Nanobody design against a Roseovarius DUF6916 domain-containing protein

The target is a DUF6916 domain-containing protein from Roseovarius.

Target sequence, possibly a single domain of the protein: MKLTAALFEPHVGEDIIVHLDDGTPFPLKLENVNRATGPTAQGPDTDAADCTVFSLGLAGPPQPVIKALTYPMTLPGHDPIHLFISPHAQDDDATYYNIAVT

Starting nanobody (VHH), numbered sequentially along the chain: QVQLQESGGGLVQAGGSLRLSCAASGNISSILFTGWYRQAPGKEREFVASIERYGSTNYADSVKGRFTISRDNAKNTVYLQMNSLKPEDTAVYYCAVLVVLSRRSYDYYTYWGQGTQVTVSS

In silico complex, binder last:
């Protein structure tokens, strides 16, 4: 199934569980969904199902920091999906992660 | 605070079945994830199965098709139905729940049960 920005947008502000290799659940809060606006974008997003190029901003506890890898993750009402998740910033409150979907 | 009560372990012959229960009490509305893990003597604890807040389930490859995780929301209880048991399934089984602790939502904690012994004889 091709992932779309619309799949994630209703879940902004919710905790999403990332499943580590050892079965540990790693919660991340979905902070934002950023639709592509460059040359690869496909017209206006008048139908949310059409946007397939986007990124997700996520935040989790300051520690531990998970490695940049592809992980299974679960959205409400959907089967697990596999996405590459990478840490990109950290402050006293959180570690921030990005998922780029192309 | 969340309290967990595990039950349902015991001795069973190979090919048999058991159902484990993990009853949760306290601040149960904050539970994001309930999982079953097991640890055999001399081995590291390993993931068995999980069920998330919205009902999605996951299973270790070694138990797929034999074990089923489910939840009874009225009783705040998660079950692990274990069928076609093998001697390799012998272990102490632990229930674990992941909760959100604070309004900031970046503050999470995992509560563990005391464990229940499952022994599968050949």
């Amino acid at each position: 199934m091709k992932l779309t920005a619309a799949l994630f947008e209703p879940h902004v502000g919710e905790d999403i569980i990332v499943h580590l290799d050892d079965g540990t659940p790693f919660p991340l809060k979905l902070e934002n969904v950023n639709r592509a606006t460059g040359p690869t974008a496909q017209g206006p997003d008048t139908d949310a199902a059409d946007c397939t190029v986007f990124s997700l901003g996520l935040a989790g506890p300051p520690q531990p920091v998970i490695k940049a890898l592809t992980y299974p993750m679960t959205l409400p009402g959907h089967d697990p999906i596999h996405l590459f998740i990478s840490p990109h910033a950290q402050d006293d409150d959180a570690t921030y992660y990005n998922i780029a979907v192309t | 605070q969340v309290q967990l009560q595990e039950s349902g372990g015991g001795l069973v012959q190979a090919g048999g079945s058991l159902r484990l229960s993990c009853a949760a009490s306290g601040n149960i509305s904050s539970i994001l994830f309930t999982g079953w893990y097991r640890q055999a003597p001399g081995k590291e604890r390993e993931f068995v199965a999980s069920i998330e807040r919205y009902g999605s389930t996951n299973y270790a490859d070694s138990v797929k098709g034999r074990f089923t995780i489910s939840r009874d929301n009225a009783k705040n209880t998660v079950y692990l139905q274990m069928n076609s048991l093998k001697p390799e399934d012998t272990a102490v089984y632990y229930c674990a729940v992941l909760v959100v602790l604070s309004r900031r939502s970046y503050d999470y904690y995992t509560y563990w049960g005391q464990g229940t012994q499952v022994t599968v004889s050949s």

All structures and binding outcomes described here are computed, not measured.

The first step combines N58→Q, V100→H, Y106→F and Y108→I in the binder, and is predicted to be a large regression from the starting design, which stays the baseline. Beforehand, Y106 in CDR3 lies against target K29, A59, G60 and A94 and hydrogen bonds to E31, while Y108 rests on target D15, P27 and P61 and hydrogen bonds to D15. N58 and V100 only graze the target. The variant has no reliable pose, so the loss of the tyrosine hydroxyls is a plausible cause but an unproven one.

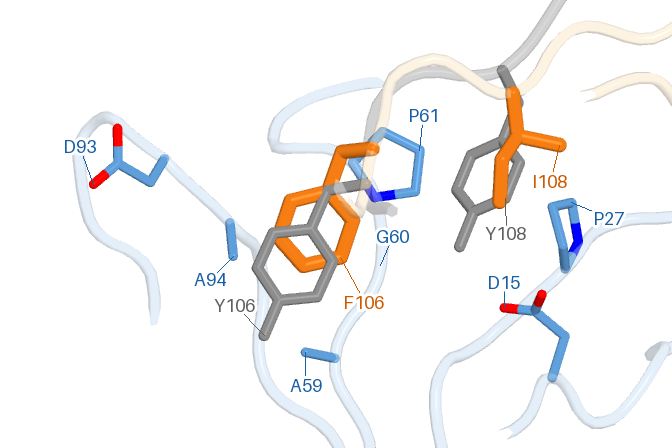
Binder Y106→F and Y108→I near target D15, P27, P61 and A94, with old side chains in gray, new ones in orange and target residues in blue. Each close-up shows one of several predicted models, with close polar atoms joined by dashes; a bond that most other predictions lack is treated as absent in the text.

If S56→G is introduced into the binder, binding is expected to stay about the same. This CDR2 serine brushes target T74, H78 and P80, and glycine keeps only a faint contact with T74. The serine side chain appears to contribute little, and the baseline is unchanged.

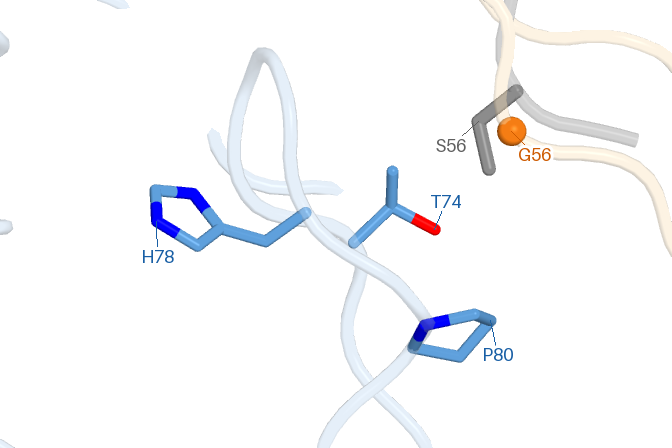
Binder S56→G near target T74, H78 and P80.

Judged against the baseline, Y54→F, S56→D and R104→K together give much weaker predicted binding. Y54 in CDR2 normally leans on target P76, S56 is peripheral, and R104 in CDR3 has no lasting contact. The variant cannot be placed with confidence, so the removal of a hydroxyl at 54 cannot be separated from the added charge at 56 or the change at 104. None is kept.

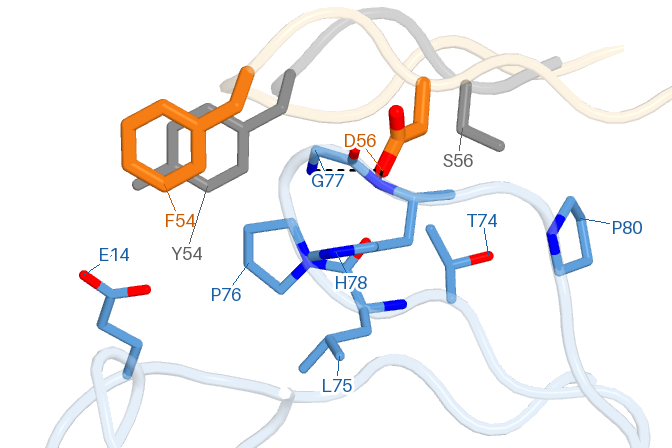
Binder S56→D and Y54→F near target E14, T74, P76, H78 and P80.

Predicted binding under Y108→F alone is severely impaired. Phenylalanine still sits on target P27 and P61, but both the hydrogen bond and the packing with D15 disappear. Elsewhere, binder L32 leaves target I17 and framework F47 leaves target G23. Since the mutation removes only a hydroxyl, the bond to the D15 side of this site probably helps set the position of the whole nanobody. The baseline keeps its tyrosine.

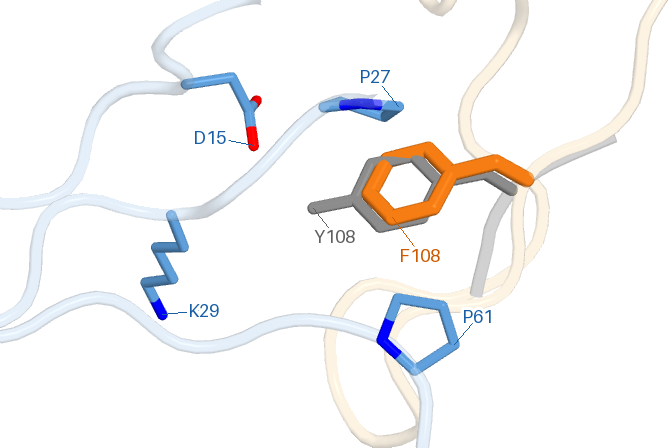
Binder Y108→F near target D15, P27, K29 and P61.

R103→S in the binder's CDR3 is a predicted improvement on the baseline. Arginine has no stable partner on the target, and serine only skims target K29, so direct contacts do not explain the gain. Removing a long, positively charged side chain near a lysine may ease repulsion. S103 is carried forward.

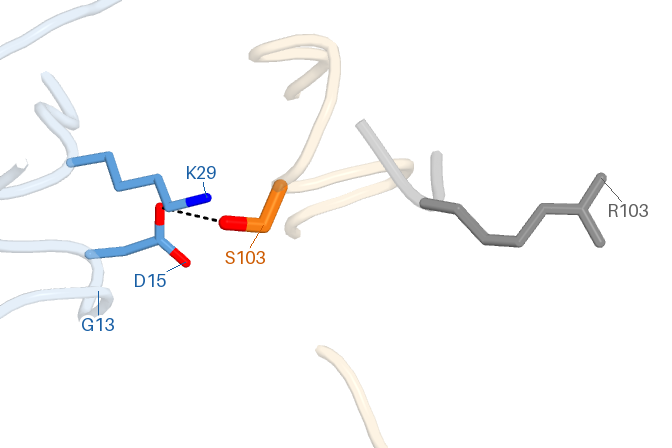
Binder R103→S near target G13, D15 and K29, with the old binder laid onto the new pose.

If N58→S is introduced into CDR2, binding is expected to weaken sharply. Asparagine lightly touches target H19, whereas serine hydrogen bonds to the backbone of target H78 in a shifted pose. Binder R45 reaches the backbone of target D22, binder K64 forms a salt bridge with target D79, and binder F47 moves from target G23 to H19. Binder L32 and E52 both lose target I17. In this background the new polar contacts apparently fail to make up for the lost packing, and the mutation is dropped.

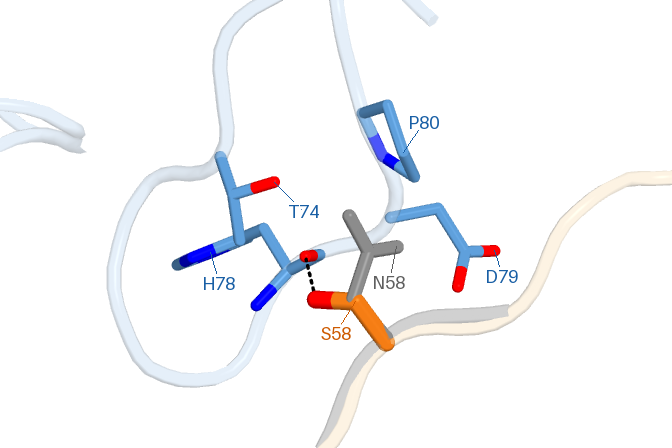
Binder N58→S near target T74, H78, D79 and P80, with the old binder laid onto the new pose.

Compared with the baseline, Y54→F on its own diminishes predicted binding. The binder's tyrosine lies on target P76, but phenylalanine gives that up and merely grazes target E14. The hydroxyl may help seat the ring, although it shows no hydrogen bond to the target in this baseline. Y54 stays.

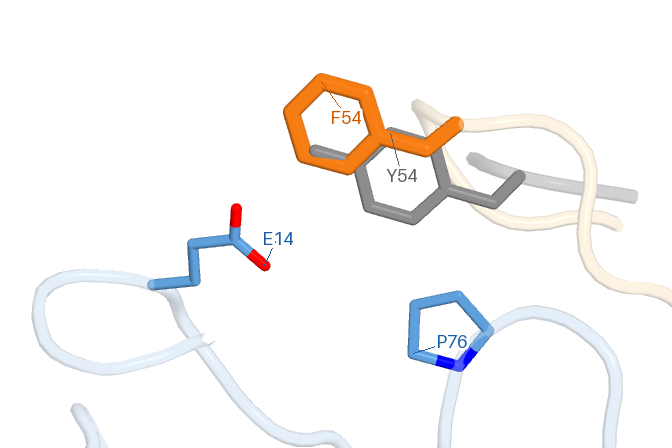
Binder Y54→F near target E14 and P76.

Modelled binding under Y106→E is greatly impaired. The tyrosine covers target K29, A59, G60 and A94 and hydrogen bonds to E31, while the glutamate variant finds no dependable pose. A likely reason is that glutamate offers no flat ring to lay over these small residues and brings a negative charge close to target E31. The baseline stands.

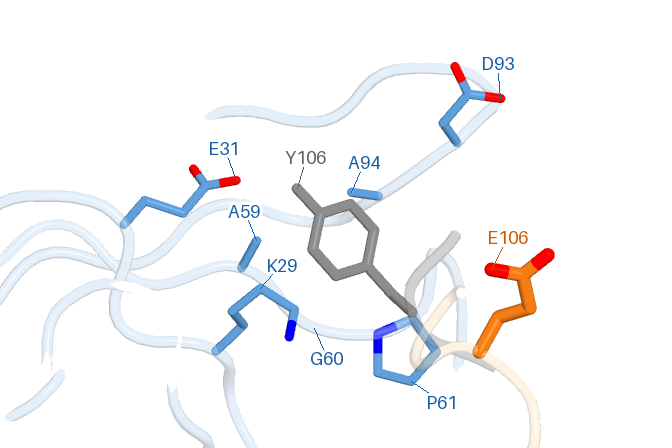
Binder Y106→E near target K29, E31, A59, G60 and A94.

The step combining L32→N, F33→W and E52→N is a large predicted regression and is discarded. In the baseline's CDR1, L32 contacts target D15 and I17, and F33 contacts target I17 and P25. E52 in CDR2 lies against target I17 and T74 and hydrogen bonds to H19 and T74. The mutations alter much of the cover over I17 and remove a carboxylate, but without a trustworthy pose no single one can be blamed.

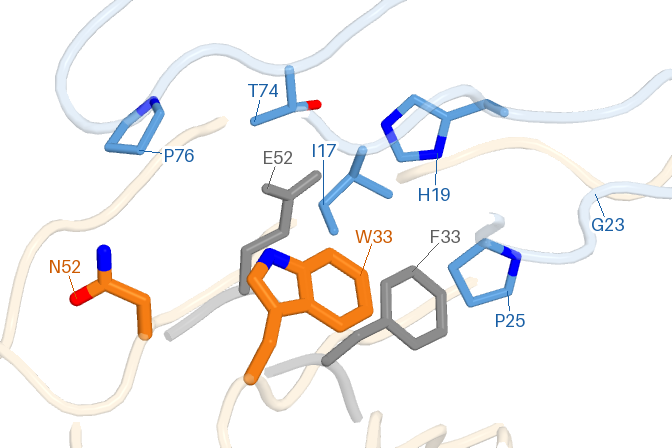
Binder F33→W and E52→N near target I17, H19, P25 and T74.

If E52→N, L98→W and Y108→L are introduced together, binding is expected to fall steeply. Binder E52 bonds to target H19 and T74, L98 in CDR3 sits against target P25 and P27, and Y108 bonds to target D15. No convincing pose emerges for the variant. Leucine cannot supply the hydroxyl already seen to matter at 108, and tryptophan may crowd the prolines. The baseline is retained.

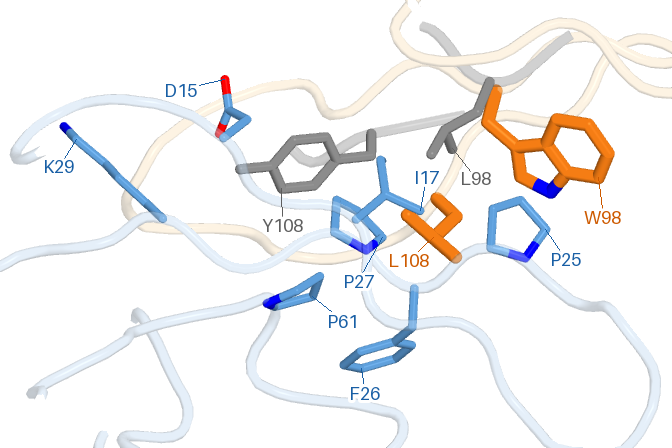
Binder Y108→L and L98→W near target D15, P25, P27 and P61, with the variant laid onto the earlier design's pose.

Judged against the baseline, F33→W, E52→D and D107→L confer improved predicted binding. W33 keeps the contacts of phenylalanine with target I17 and P25. The shorter D52 retains packing and a hydrogen bond at target T74 but lets go of I17 and H19, and position 107 makes no steady contact before or after. Binder Y54 gains a hydrogen bond to target E14 and spreads onto T74 and L75, while framework Y37 loses its bond to the backbone of target G23. Closer seating of CDR2 may explain the gain, though no mutation is isolated. All three enter the baseline.

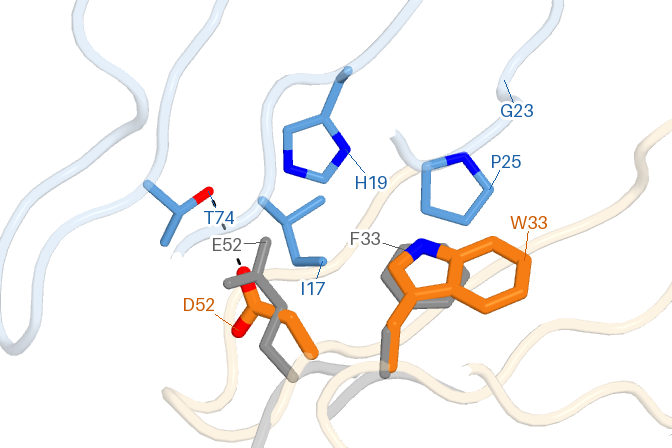
Binder F33→W and E52→D near target I17, H19, P25 and T74.

Predicted binding under D52→N, L98→A and Y106→S is heavily impaired. These mutations neutralize the binder's acid at target T74, shorten the leucine on target P25 and P27, and remove the ring that spans target K29, E31, A59, G60 and A94. The variant's placement is uncertain. Losing Y106 could be sufficient, given the earlier glutamate result, and the set is not kept.

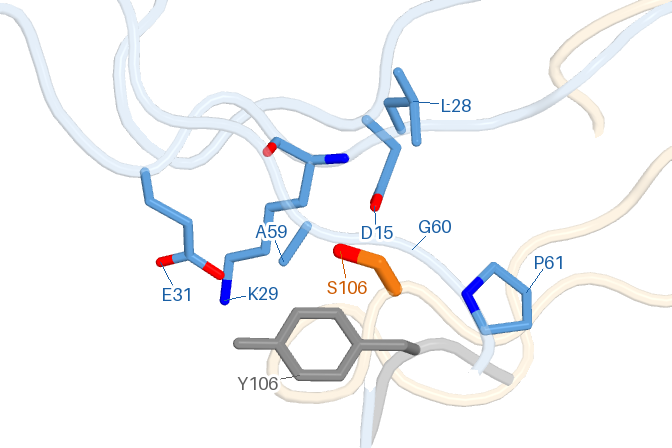
Binder Y106→S near target K29, E31, A59 and G60, with the variant laid onto the earlier design's pose.

Y54→N is a large predicted regression from the baseline. Tyrosine bonds to target E14 and lies along T74, L75 and P76, whereas asparagine holds on to nothing. The pose shifts and binder D52 and S56 both lose target T74, although binder Y37 picks up target G23 and binder Y106 picks up target P61. The ring seems to hold CDR2 against this stretch of the target, and Y54 remains.

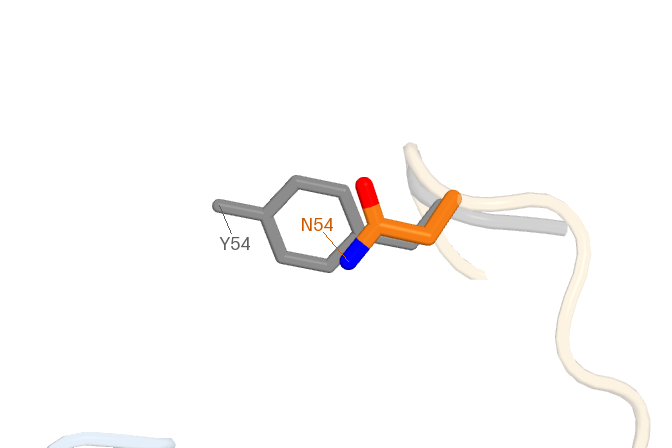
Binder Y54→N, with the old binder laid onto the new pose and no target residue close enough to be drawn.

If R53→N, L98→W, S105→D and Y108→K are introduced, binding is expected to be far weaker. Binder R53 and S105 only brush target D15 and D93 respectively, while L98 and Y108 together cover target P25, P27 and P61. There is no reliable pose to interpret. Lysine could in principle pair with target D15, but it lacks the aromatic face that suits prolines. The baseline does not change.

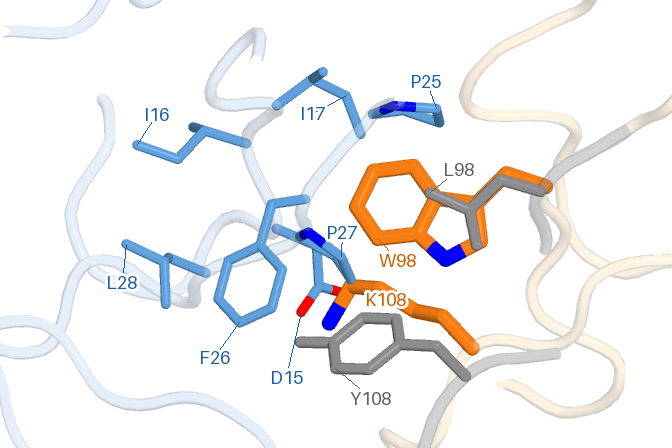
Binder L98→W and Y108→K near target D15, I17, P25 and P27, with the variant laid onto the earlier design's pose.

Relative to the baseline, R53→I in CDR2 greatly diminishes predicted binding. Arginine is in marginal contact with target D15, and isoleucine with target I17. The larger changes are nearby: binder L32 trades target D15 and I17 for P27, and binder W33 loses I17. Binder D52 gains I17, and binder Y54 bonds to the backbone of target D15. These exchanges do not clearly account for so large a drop, which may reflect lost attraction between the arginine and an acidic patch. R53 is kept.

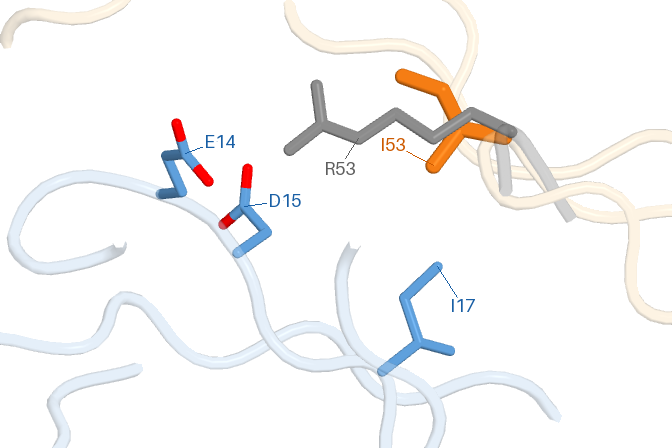
Binder R53→I near target E14, D15 and I17.

Modelled binding under S56→L is impaired. Serine now rests against target T74, and leucine reaches both T74 and P80, so the contacts alone do not explain the loss. A bulky side chain may be awkward to fit at this edge of CDR2, consistent with the earlier tolerance of glycine. Leucine is not adopted.

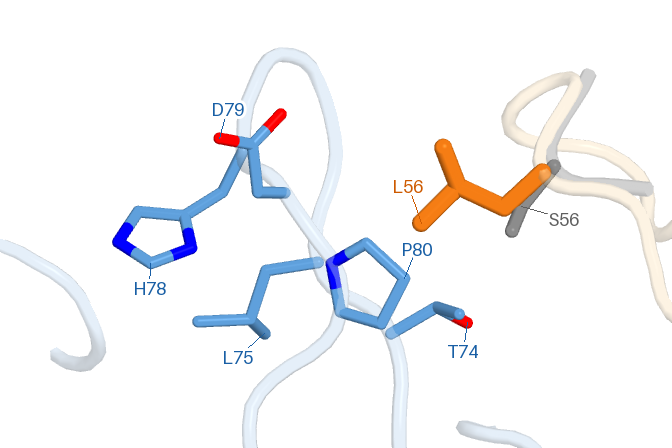
Binder S56→L near target T74, H78 and P80.

Y108→W is a predicted regression from the baseline. Tryptophan keeps target P27 and P61, adds F26 and hydrogen bonds to the backbone of P27, but gives up D15. Binder L32 gains target P27 and binder D52 gains target I17 and H19, while binder L32 and W33 lose I17 and binder F47 loses target G23. As with phenylalanine, covering the prolines appears insufficient without the bond to D15, and Y108 stays.

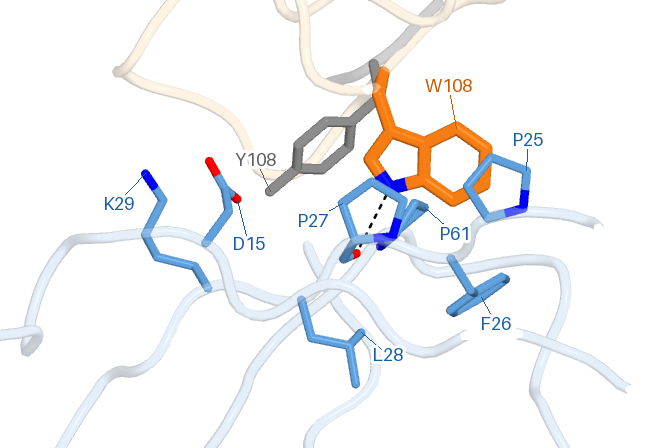
Binder Y108→W near target D15, F26, P27 and P61.

If S56→G, N58→S, L98→A and S105→L are introduced together, binding is expected to improve. Where N58 only grazed target G23, S58 sits against it and hydrogen bonds to target H19. G56 loosens the contact with target T74, A98 withdraws from target P25 and P27, and L105, like serine, just skims target D93. Binder L32 moves from target D15 and I17 to P27, and binder W33 leaves I17 to lie on target T24 and bond to the backbone of P25. Smaller side chains may allow this reseating. N58→S alone was strongly unfavorable in an earlier baseline, so its effect seems to depend on its neighbors. All four are carried forward, with none individually credited.

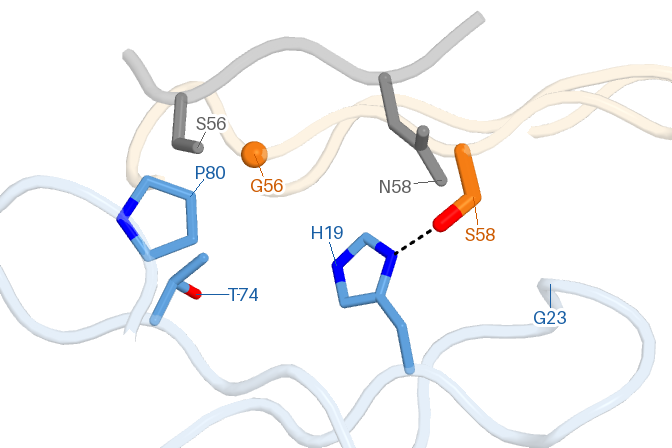
Binder N58→S and S56→G near target H19, G23, T74 and P80.

Judged against this baseline, W33→F, D52→N and Y54→N give far weaker predicted binding. The pose changes, and F33 contacts target I17 and P25 but lacks the ring NH to bond to the P25 backbone. N52 loses the aspartate's bonds to target H19 and T74 and only brushes P76. N54 gives up target I17, T74, L75, P76 and the D15 backbone for a faint contact with E14. Y54→N was very costly alone and may explain much of the drop. The mutations are discarded.

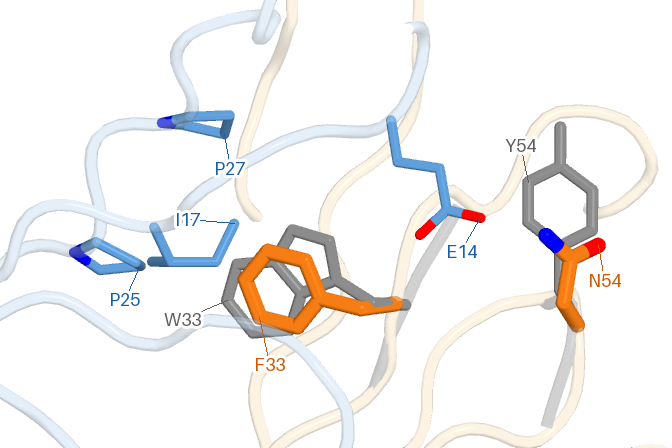
Binder Y54→N and W33→F near target E14, I17, P25 and P27, with the old binder laid onto the new pose.

The best design overall carries F33→W, E52→D, S56→G, N58→S, L98→A, R103→S, S105→L and D107→L. It is predicted to bind far better than the starting nanobody, and its interface is modelled with confidence.

Final sequence: QVQLQESGGGLVQAGGSLRLSCAASGNISSILWTGWYRQAPGKEREFVASIDRYGGTSYADSVKGRFTISRDNAKNTVYLQMNSLKPEDTAVYYCAVAVVLSSRLYLYYTYWGQGTQVTVSS

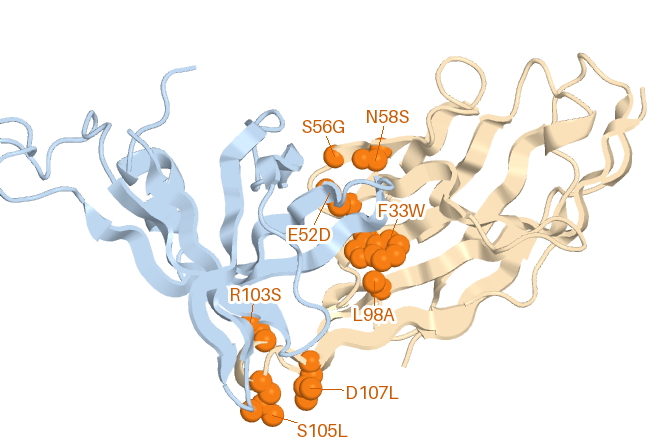
The whole final complex, with the target in pale blue, the binder in pale orange and side chains that differ from the start as orange spheres.

Against this target, the predictions favor a binder with tyrosines at 54, 106 and 108, each combining ring packing with a hydrogen bond. Y108 covers target P27 and P61 and bonds to D15. Y106 lies over target K29, A59, G60, P61 and A94 and bonds to E31. Y54 spans target I17 and T74 to P76 and bonds to the D15 backbone. Even phenylalanine is a poorer choice at 54 and 108, as is tryptophan at 108.

Around these anchors, the favored binder has an acid at 52 facing target H19 and T74, arginine at 53, leucine at 32 on target P27, and tryptophan at 33 on target T24 and P25. Binder Y37, F47 and S50 complete the interface along target D22 to P25. Small residues at 56, 58 and 98 are supported as a combination, and serine is preferred to arginine at 103. The predictions argue against glutamate at 106, asparagine at 54, isoleucine at 53, leucine at 56 and serine at 58 without its accompanying mutations. Every variant with asparagine at 52 also fares poorly, though that mutation is never tested alone.